Nanobody mutations against a helix-turn-helix domain protein

The target is a helix-turn-helix domain protein: MTIGKRIREVRLQNDMSLRDFAELIEVTDTAVMEWEKGISNIPFVCAIEIADRFDVKLNWLAGLED

The starting nanobody, numbered sequentially along its chain: QVQLQESGGGLVQAGGSLRLSCAAAGRTSSNYFMGWFRQAPGKEREFVGTMLLIDGKLYYADSVKGRFIISRDNAKNTVYLQMNSLKPEDTAVYYCAAGDIYSNFLNGIGYWGQGTQVTVSS

The two are predicted to dock like this:
Amino acid sequence: MTIGKRIREVRLQNDMSLRDFAELIEVTDTAVMEWEKGISNIPFVCAIEIADRFDVKLNWLAGLED
Amino acid sequence: QVQLQESGGGLVQAGGSLRLSCAAAGRTSSNYFMGWFRQAPGKEREFVGTMLLIDGKLYYADSVKGRFIISRDNAKNTVYLQMNSLKPEDTAVYYCAAGDIYSNFLNGIGYWGQGTQVTVSS
Repeated sequence: MTIGKRIREVRLQNDMSLRDFAELIEVTDTAVMEWEKGISNIPFVCAIEIADRFDVKLNWLAGLED
Repeated sequence: QVQLQESGGGLVQAGGSLRLSCAAAGRTSSNYFMGWFRQAPGKEREFVGTMLLIDGKLYYADSVKGRFIISRDNAKNTVYLQMNSLKPEDTAVYYCAAGDIYSNFLNGIGYWGQGTQVTVSS
């Protein structure tokens, strides 16, 4: 599972639209969409923010754990 | 350009402590993080913890939270990793890493040290 698919999984598990998710972590919904589709890579600070806010392991999000 | 040098690794008994240092030479900025990754034999490199340099905010992997403490010496451009209550599972090569906080996660981290071995015997 790619990093982008894991980001999408976190967002959908929390029943959030792209806009609501992006607003929560203070980025654009376009940025989140691009990460999820693998068009662009997620910045380090954003990956940390997602992991912290949604109580997921950063290493899981990065694809380093199952 | 930043060059990173780790020190402080070694052999320690389970339950013991070690303190790693990471000295940075060259240009850093407030938009940088300085942090730690580790790689055990046969495993992929994993995140351990980091400090954001602008405000000192800290983030830790769940596996080390409460046991490892990151600190810095502002005057020496040095970040430390205090490792307490060490377990055999903490055995790994520990890498200092630095880069712009807006760099791409993992693949965009710009600067790495050569690593220092930490071995925890049971």

All structures and binding changes described here are computational predictions, not experimental observations.

The first mutant combines p.Asn31Asp in the nanobody's CDR1 with p.Asn107Pro in CDR3. The starting design has no reliable placement on the target, so neither asparagine has an assignable partner. The pair is predicted to be neutral. The mutant is equally hard to place, and the starting design remains the running best.

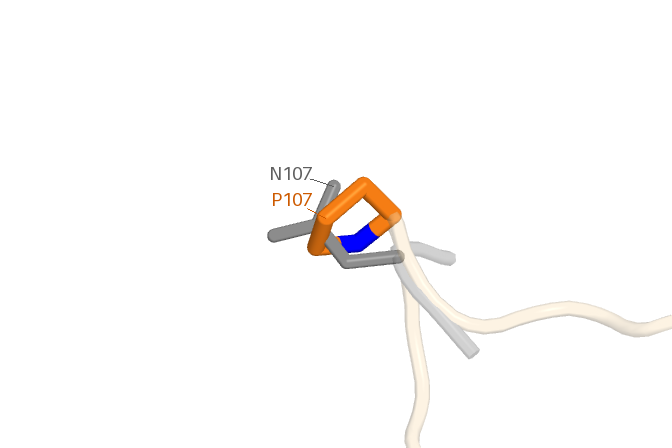
The p.Asn107Pro site, with the old side chain gray and the new one orange; target residues, blue in other close-ups, are too distant to draw. Dashes in these pictures mark polar contacts in a single prediction; the discussion ignores those that don't recur across predictions.

Next, p.Phe33Asn exchanges a CDR1 aromatic ring, also without defined contacts, for a small amide. This mutant is expected to be a weaker binder and is dropped. No dependable complex emerges, so contacts cannot explain the decline.

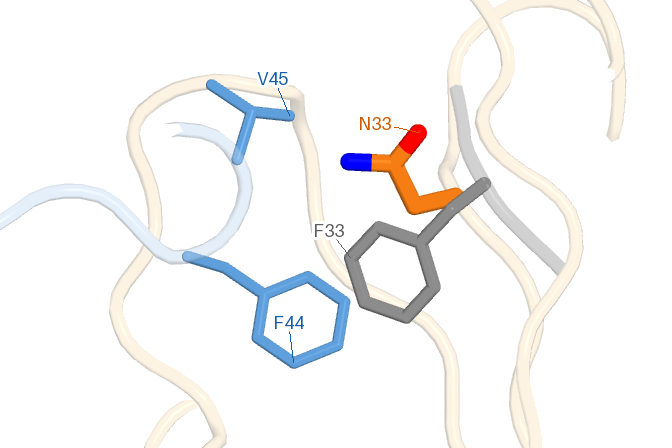
The p.Phe33Asn site with target Phe44 and Val45.

In CDR2, p.Tyr59Leu replaces a phenol with an aliphatic side chain, while p.Phe105Trp enlarges a ring in CDR3. Neither original residue has known partners. Predicted affinity is essentially unchanged. The binding mode stays unresolved, and neither mutation is kept.

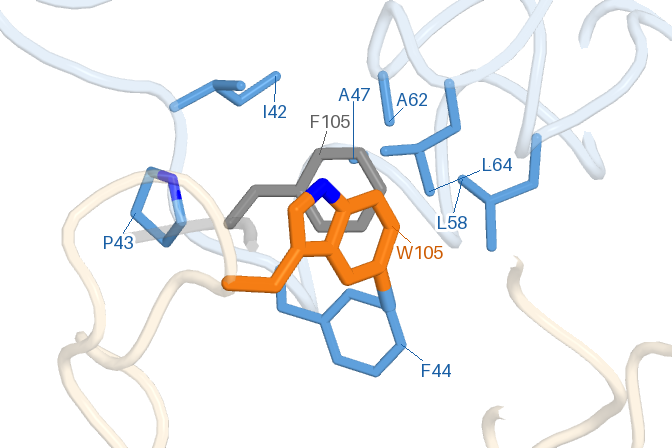
The p.Phe105Trp site with target Ile42, Phe44, Ala47, Leu58 and Ala62.

Two CDR2 mutations, p.Leu52Met and p.Tyr59Phe, trade a branched side chain for a flexible one and remove a hydroxyl, again at positions without defined contacts. The mutant comes out far ahead in the prediction and becomes the running best. It adopts a definite pose, with Met52 against target Val45 and Ile48, and Phe59 against target Ile48 and Asp52. These residues lie along one helix, whose largely hydrophobic face plausibly suits an adaptable methionine and a less polar ring. This comparison does not separate the two contributions.

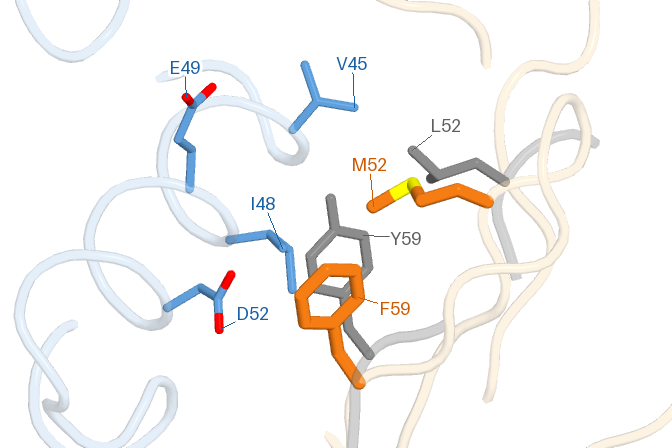
The p.Tyr59Phe and p.Leu52Met sites with target Val45, Ile48, Glu49 and Asp52.

On that background, p.Thr50Ser in CDR2 is paired with p.Phe105Trp. Thr50 touches target Phe44. Phe105 makes a main-chain hydrogen bond with target Ile42 and sits among target Ile42, Phe44, Ala47, Leu58 and Ala62. The combination is predicted to be deleterious. Ser50 still reaches target Phe44, but Trp105 loses both the bond and the packing with target Ile42. Binder Phe47 and Met52 leave target Ile48, although Leu106 gains target Ile3. The larger indole may shift the loop and the rest of the nanobody with it.

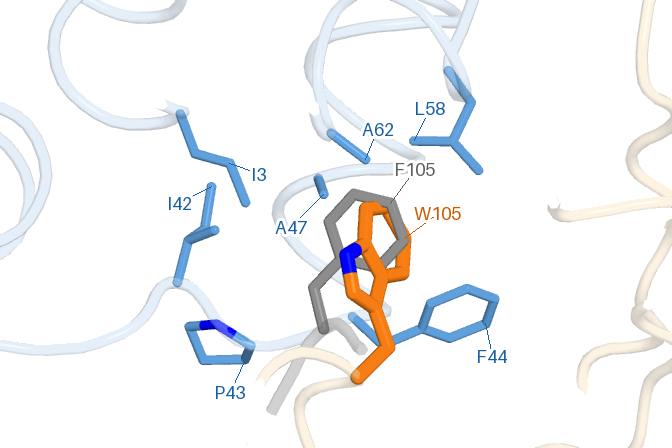
The p.Phe105Trp site with target Ile3, Ile42, Phe44, Ala47, Leu58 and Ala62.

Another mutant lengthens one side chain with p.Thr50Gln and shortens another with p.Ile101Val. Thr50 rests on target Phe44, while Ile101 in CDR3 only grazes target Pro43 and Val45. Predicted affinity decreases sharply, and the complex is no longer well defined. Glutamine might fit poorly beside the target ring, or valine might alter the loop, but neither can be singled out.

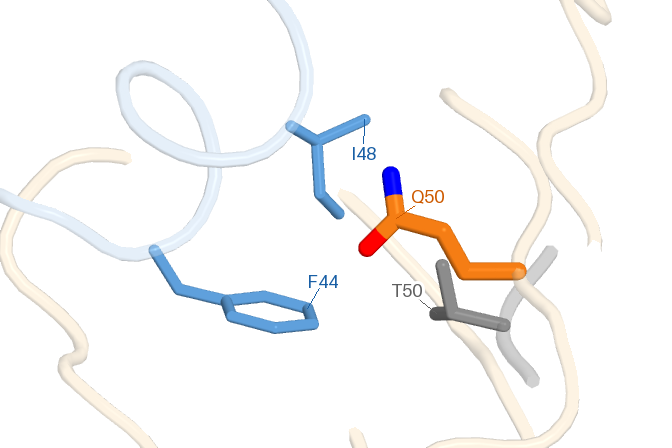
The p.Thr50Gln site with target Phe44 and Ile48.

Here p.Tyr32Phe accompanies p.Phe105Trp. Tyr32 in CDR1 lies against target Val45, and Phe105 occupies the hydrophobic patch around target Phe44 and Leu58 while bonding to the backbone of target Ile42. The mutant is predicted to bind much more weakly. Without a trustworthy pose, there is no telling whether the missing hydroxyl or the larger ring matters more.

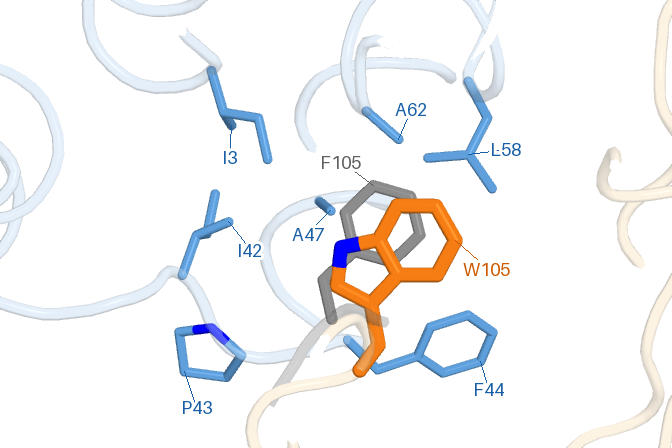
The p.Phe105Trp site among target Ile3, Ile42, Pro43, Phe44, Ala47, Leu58 and Ala62.

The mutations p.Asn104Tyr and p.Phe105Trp enlarge adjacent CDR3 residues. Asn104 contacts target Asn41, just beside the main-chain bond from Phe105 to target Ile42. This pair comes out behind in the prediction. Tyr104 reaches target Asn41 and Pro43, while Trp105 gains target Leu64 but gives up Ala47 and Ile42, including the hydrogen bond. Binder Phe47 also loses target Ile48. The added side-chain contacts apparently fail to compensate for disturbed backbone pairing.

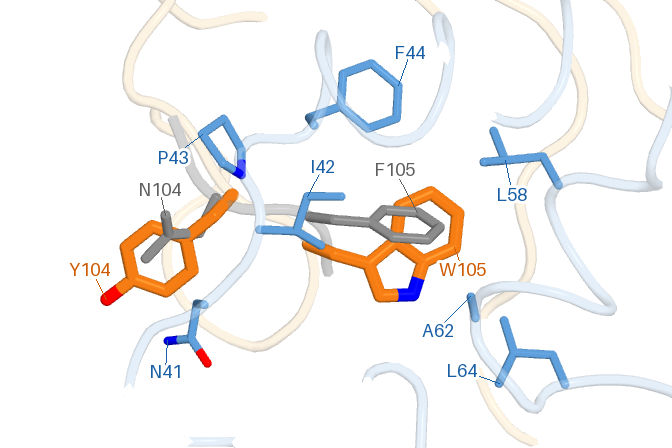
The p.Phe105Trp and p.Asn104Tyr sites with target Asn41, Ile42, Pro43, Phe44 and Leu64.

The single mutation p.Ser103Lys puts a long, charged side chain at a CDR3 position whose backbone hydrogen-bonds to that of target Phe44. It is predicted to be strongly deleterious, and the nanobody cannot be reliably placed. Lysine could in principle make the same main-chain bond, so the inference is that this loop shape depends on the small serine side chain.

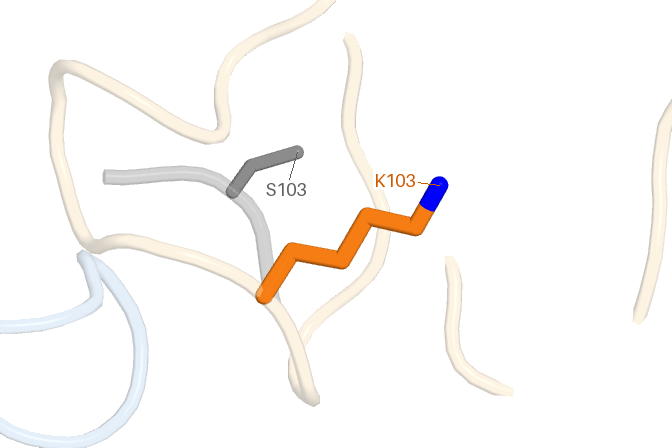
The p.Ser103Lys mutant laid onto the earlier design's pose, with no target residue near enough to draw.

With p.Asn104Glu and p.Phe105Ser, the residue touching target Asn41 becomes acidic, and the ring among target Phe44, Ala47, Leu58 and Ala62 gives way to a small polar group. The result is expected to be a far weaker binder. No convincing pose remains. Emptying the hydrophobic patch is the likelier cause on chemical grounds, although both residues change at once.

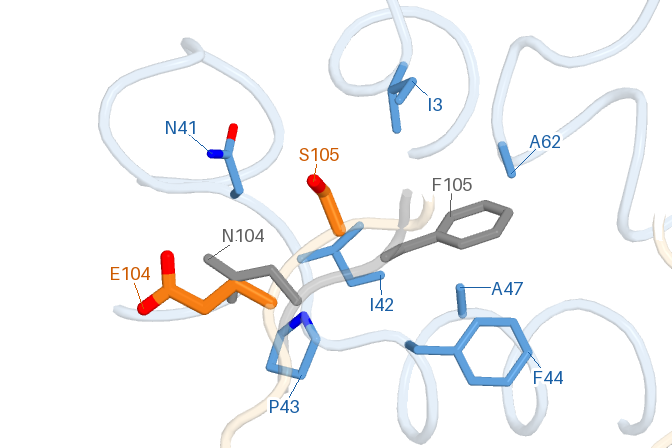
The p.Phe105Ser and p.Asn104Glu sites with target Asn41, Ile42, Phe44, Ala47 and Ala62.

The next mutant joins p.Thr50Asn to p.Asn104Glu, changing residues that touch target Phe44 and Asn41, respectively. Predicted affinity increases, and both mutations enter the running best. Asn50 stays against target Phe44, Glu104 adds a hydrogen bond to target Asn41, and Phe59 picks up target Ala51. The longer glutamate may bring an acceptor within reach of the target amide, though Asn50 could share the credit. The result also points to Ser105 as the main problem in the preceding mutant.

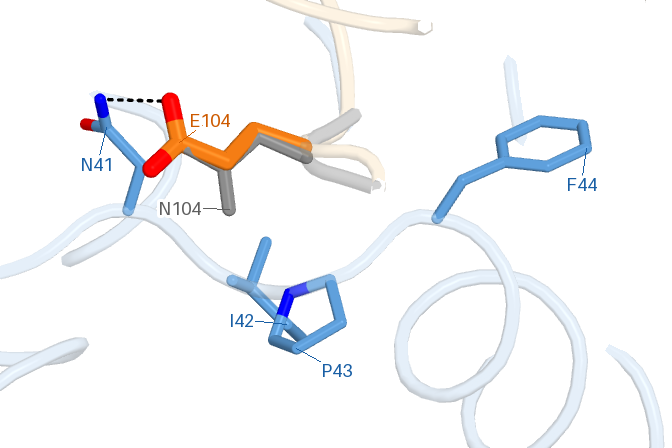
The p.Asn104Glu site with target Asn41, Ile42, Pro43 and Phe44.

In CDR1, p.Thr28Ile makes a residue with no persistent target contact more hydrophobic. It is predicted to be beneficial and is carried forward. Ile28 also stays clear of the target, but the interface adjusts elsewhere. Ile101 forms main-chain hydrogen bonds with target Phe44 and Val45, and Met52 reaches target Phe44. Meanwhile, binder framework residues Phe37 and Phe47 leave that ring, and binder Glu44 leaves target Leu64. The effect seems indirect, and the contacts do not show how it travels from position 28.

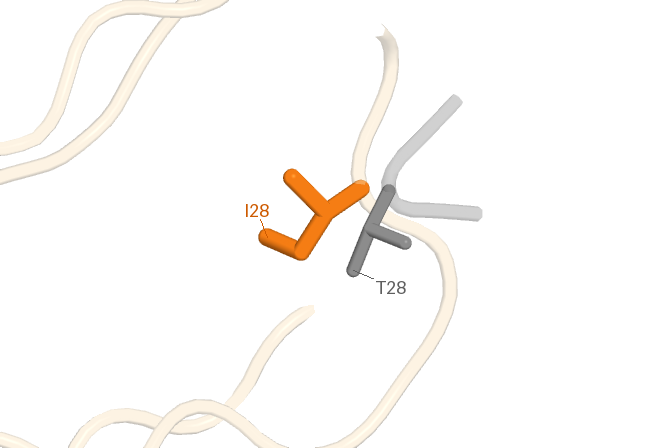
The p.Thr28Ile site, with no target residue near enough to draw.

Binder Phe33 and Asn50 both lean on target Phe44, and p.Phe33Tyr with p.Asn50Phe adds bulk to each. The mutant comes out far behind in the prediction. Tyr33 retains its contact, Phe50 spreads across target Phe44, Ile48 and Leu58, and binder Phe47, Phe105 and Leu106 find extra packing. However, Met52 loses target Phe44 and Val45, and Phe47 loses target Ile48. The new ring probably competes with its neighbours for the same surface, though the added hydroxyl may also matter.

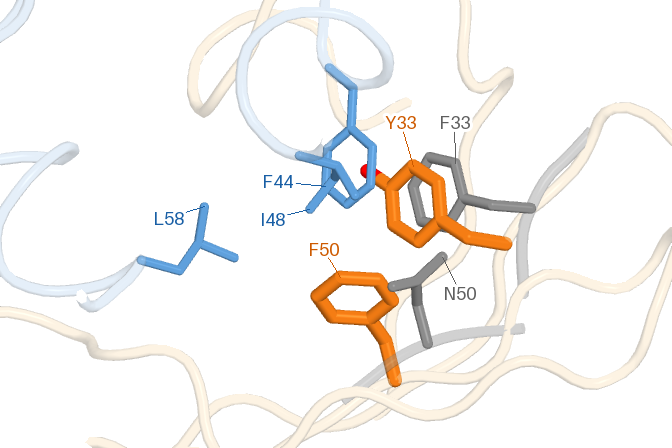
The p.Asn50Phe and p.Phe33Tyr sites with target Phe44, Ile48 and Leu58.

The pair p.Ser103Ile and p.Phe105Trp alters residues whose backbones bond to target Phe44 and Ile42, respectively, with Phe105 also filling the hydrophobic patch. Predicted affinity decreases steeply, and the binding mode becomes uncertain. This fits the idea that CDR3 tolerates little extra bulk at these positions, without isolating either.

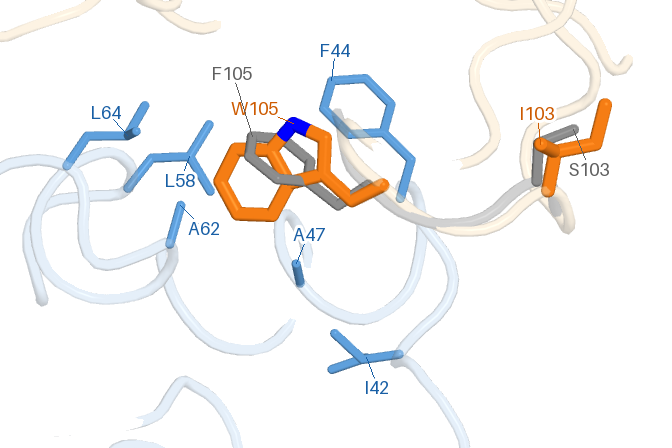
The p.Phe105Trp and p.Ser103Ile sites with target Ile42, Phe44, Ala47, Leu58 and Ala62.

Next come p.Phe59Tyr and p.Glu104Lys. Phe59 now lies against target Ile48, Ala51, Asp52 and Leu58, and Glu104 hydrogen-bonds to target Asn41. This mutant is predicted to bind far more weakly. Tyr59 keeps only target Ile48, and Lys104 touches target Asn41 without bonding, perhaps because lysine cannot act as an acceptor. Elsewhere, Ile101 loses its backbone bond to target Phe44, and Phe47 loses target Ile48.

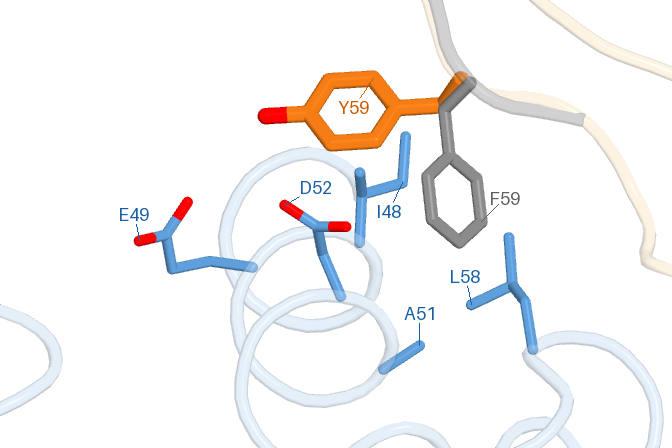
The p.Phe59Tyr site with target Ile48, Glu49, Ala51, Asp52 and Leu58.

The mutation p.Ile101Leu moves a side-chain branch in a residue that packs against target Val45 and bonds to the backbones of target Phe44 and Val45. It is predicted to be highly deleterious, leaving no dependable pose. Since size and hydrophobicity hardly change, isoleucine's particular shape probably helps hold the backbone in position for pairing.

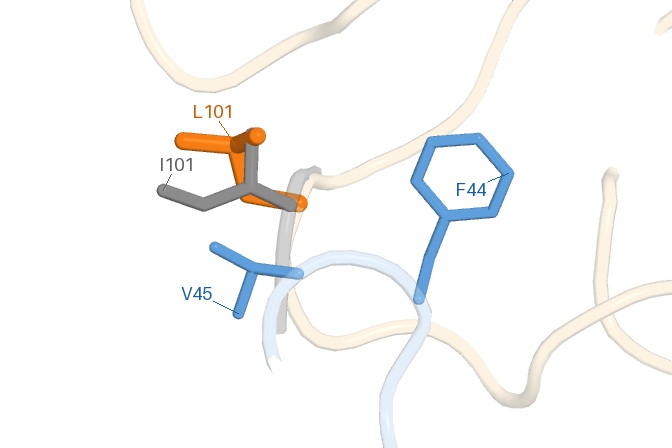
The p.Ile101Leu site with target Phe44 and Val45.

On its own, p.Phe59Tyr restores the hydroxyl to the ring that meets target Ile48, Ala51, Asp52 and Leu58. The mutant is expected to be a weaker binder. Tyr59 retains these partners except for target Ala51. This isolates a cost for the hydroxyl, which plausibly keeps the ring from settling against the small, nonpolar alanine.

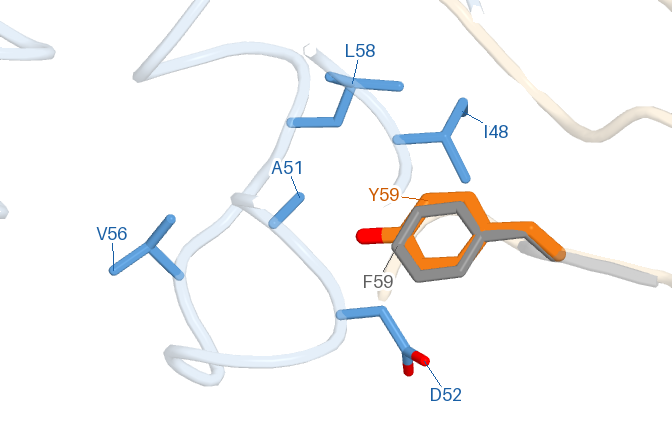
The p.Phe59Tyr site with target Ile48, Ala51, Asp52, Val56 and Leu58.

Together, p.Met52Leu and p.Phe59Tyr restore two starting residues. Met52 covers target Phe44, Val45 and Ile48, and Phe59 continues along that helix to target Asp52. Predicted affinity decreases greatly, and the defined pose disappears. Because Tyr59 alone is less damaging, methionine appears to make its own contribution, perhaps by following the helix surface more closely than branched leucine can.

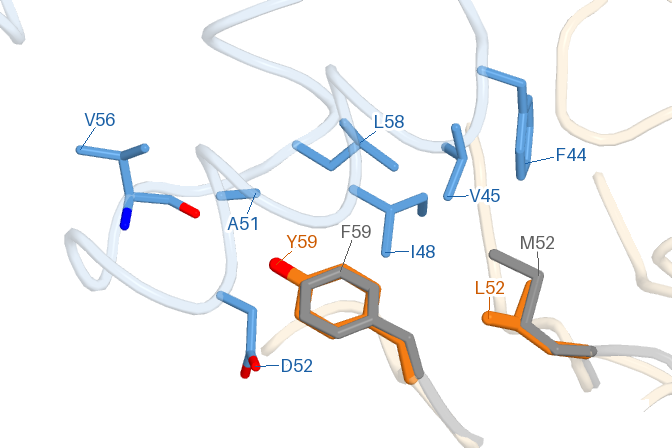
The p.Phe59Tyr and p.Met52Leu sites with target Phe44, Val45, Ile48, Ala51 and Asp52.

Another mutant combines p.Phe33Leu with p.Ile101Met. Phe33 contacts target Phe44, while Ile101 pairs with the target backbone at Phe44 and Val45. It comes out far behind in the prediction and cannot be placed with confidence. Losing the aromatic contact, the branching at position 101, or both could be responsible.

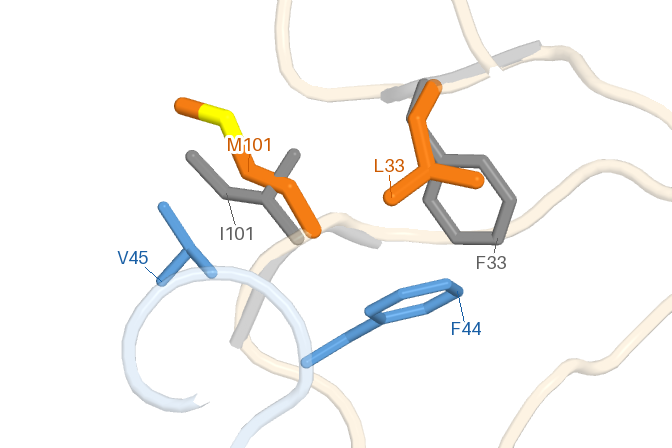
The p.Ile101Met and p.Phe33Leu sites with target Phe44 and Val45.

The best design overall carries p.Thr28Ile, p.Thr50Asn, p.Leu52Met, p.Tyr59Phe and p.Asn104Glu. It has a confidently modelled interface and is predicted to bind far more tightly than the starting nanobody.

Its sequence is: QVQLQESGGGLVQAGGSLRLSCAAAGRISSNYFMGWFRQAPGKEREFVGNMMLIDGKLFYADSVKGRFIISRDNAKNTVYLQMNSLKPEDTAVYYCAAGDIYSEFLNGIGYWGQGTQVTVSS

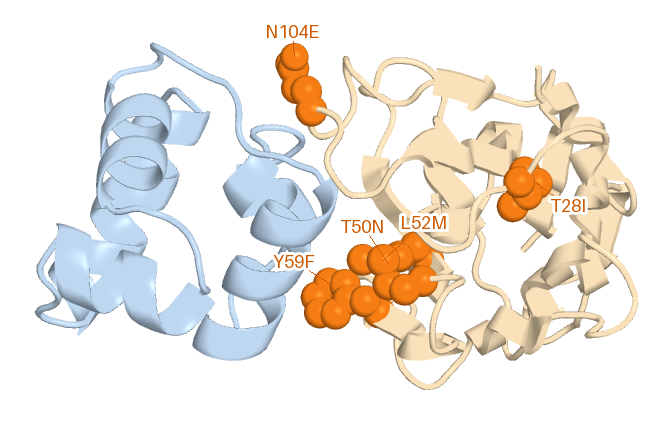
The final complex, with the target pale blue, the binder pale orange and the side chains that differ from the start as orange spheres.

The predictions favor a binder that covers the hydrophobic surface around target Phe44, Val45, Ile48 and Leu58 while pairing its backbone with the target's. Binder Phe33, Asn50, Met52, Phe105 and Ile109 surround target Phe44. Tyr102 meets target Val45, Leu106 meets target Leu64, and framework Phe47 rests on target Ile48 and Leu58. Along the helix, the preferred binder side chains are a flexible methionine at 52 and a ring without a hydroxyl at 59.

In CDR3, the predictions favor isoleucine at 101, a small serine at 103 and phenylalanine at 105, which together supply main-chain bonds to target Ile42, Phe44 and Val45. A hydrogen-bond acceptor at 104, facing target Asn41, is favored in combination with a compact amide at 50, and Ile28 appears to help from outside the interface. The clearest things to avoid are leucine at 101, lysine at 103 and tyrosine at 59. Tryptophan or serine at 105, lysine at 104 and larger residues at 50 also look unfavorable, although each is seen only alongside another mutation. On this surface, extra packing is not predicted to pay when it displaces Met52 or disturbs the backbone pairing.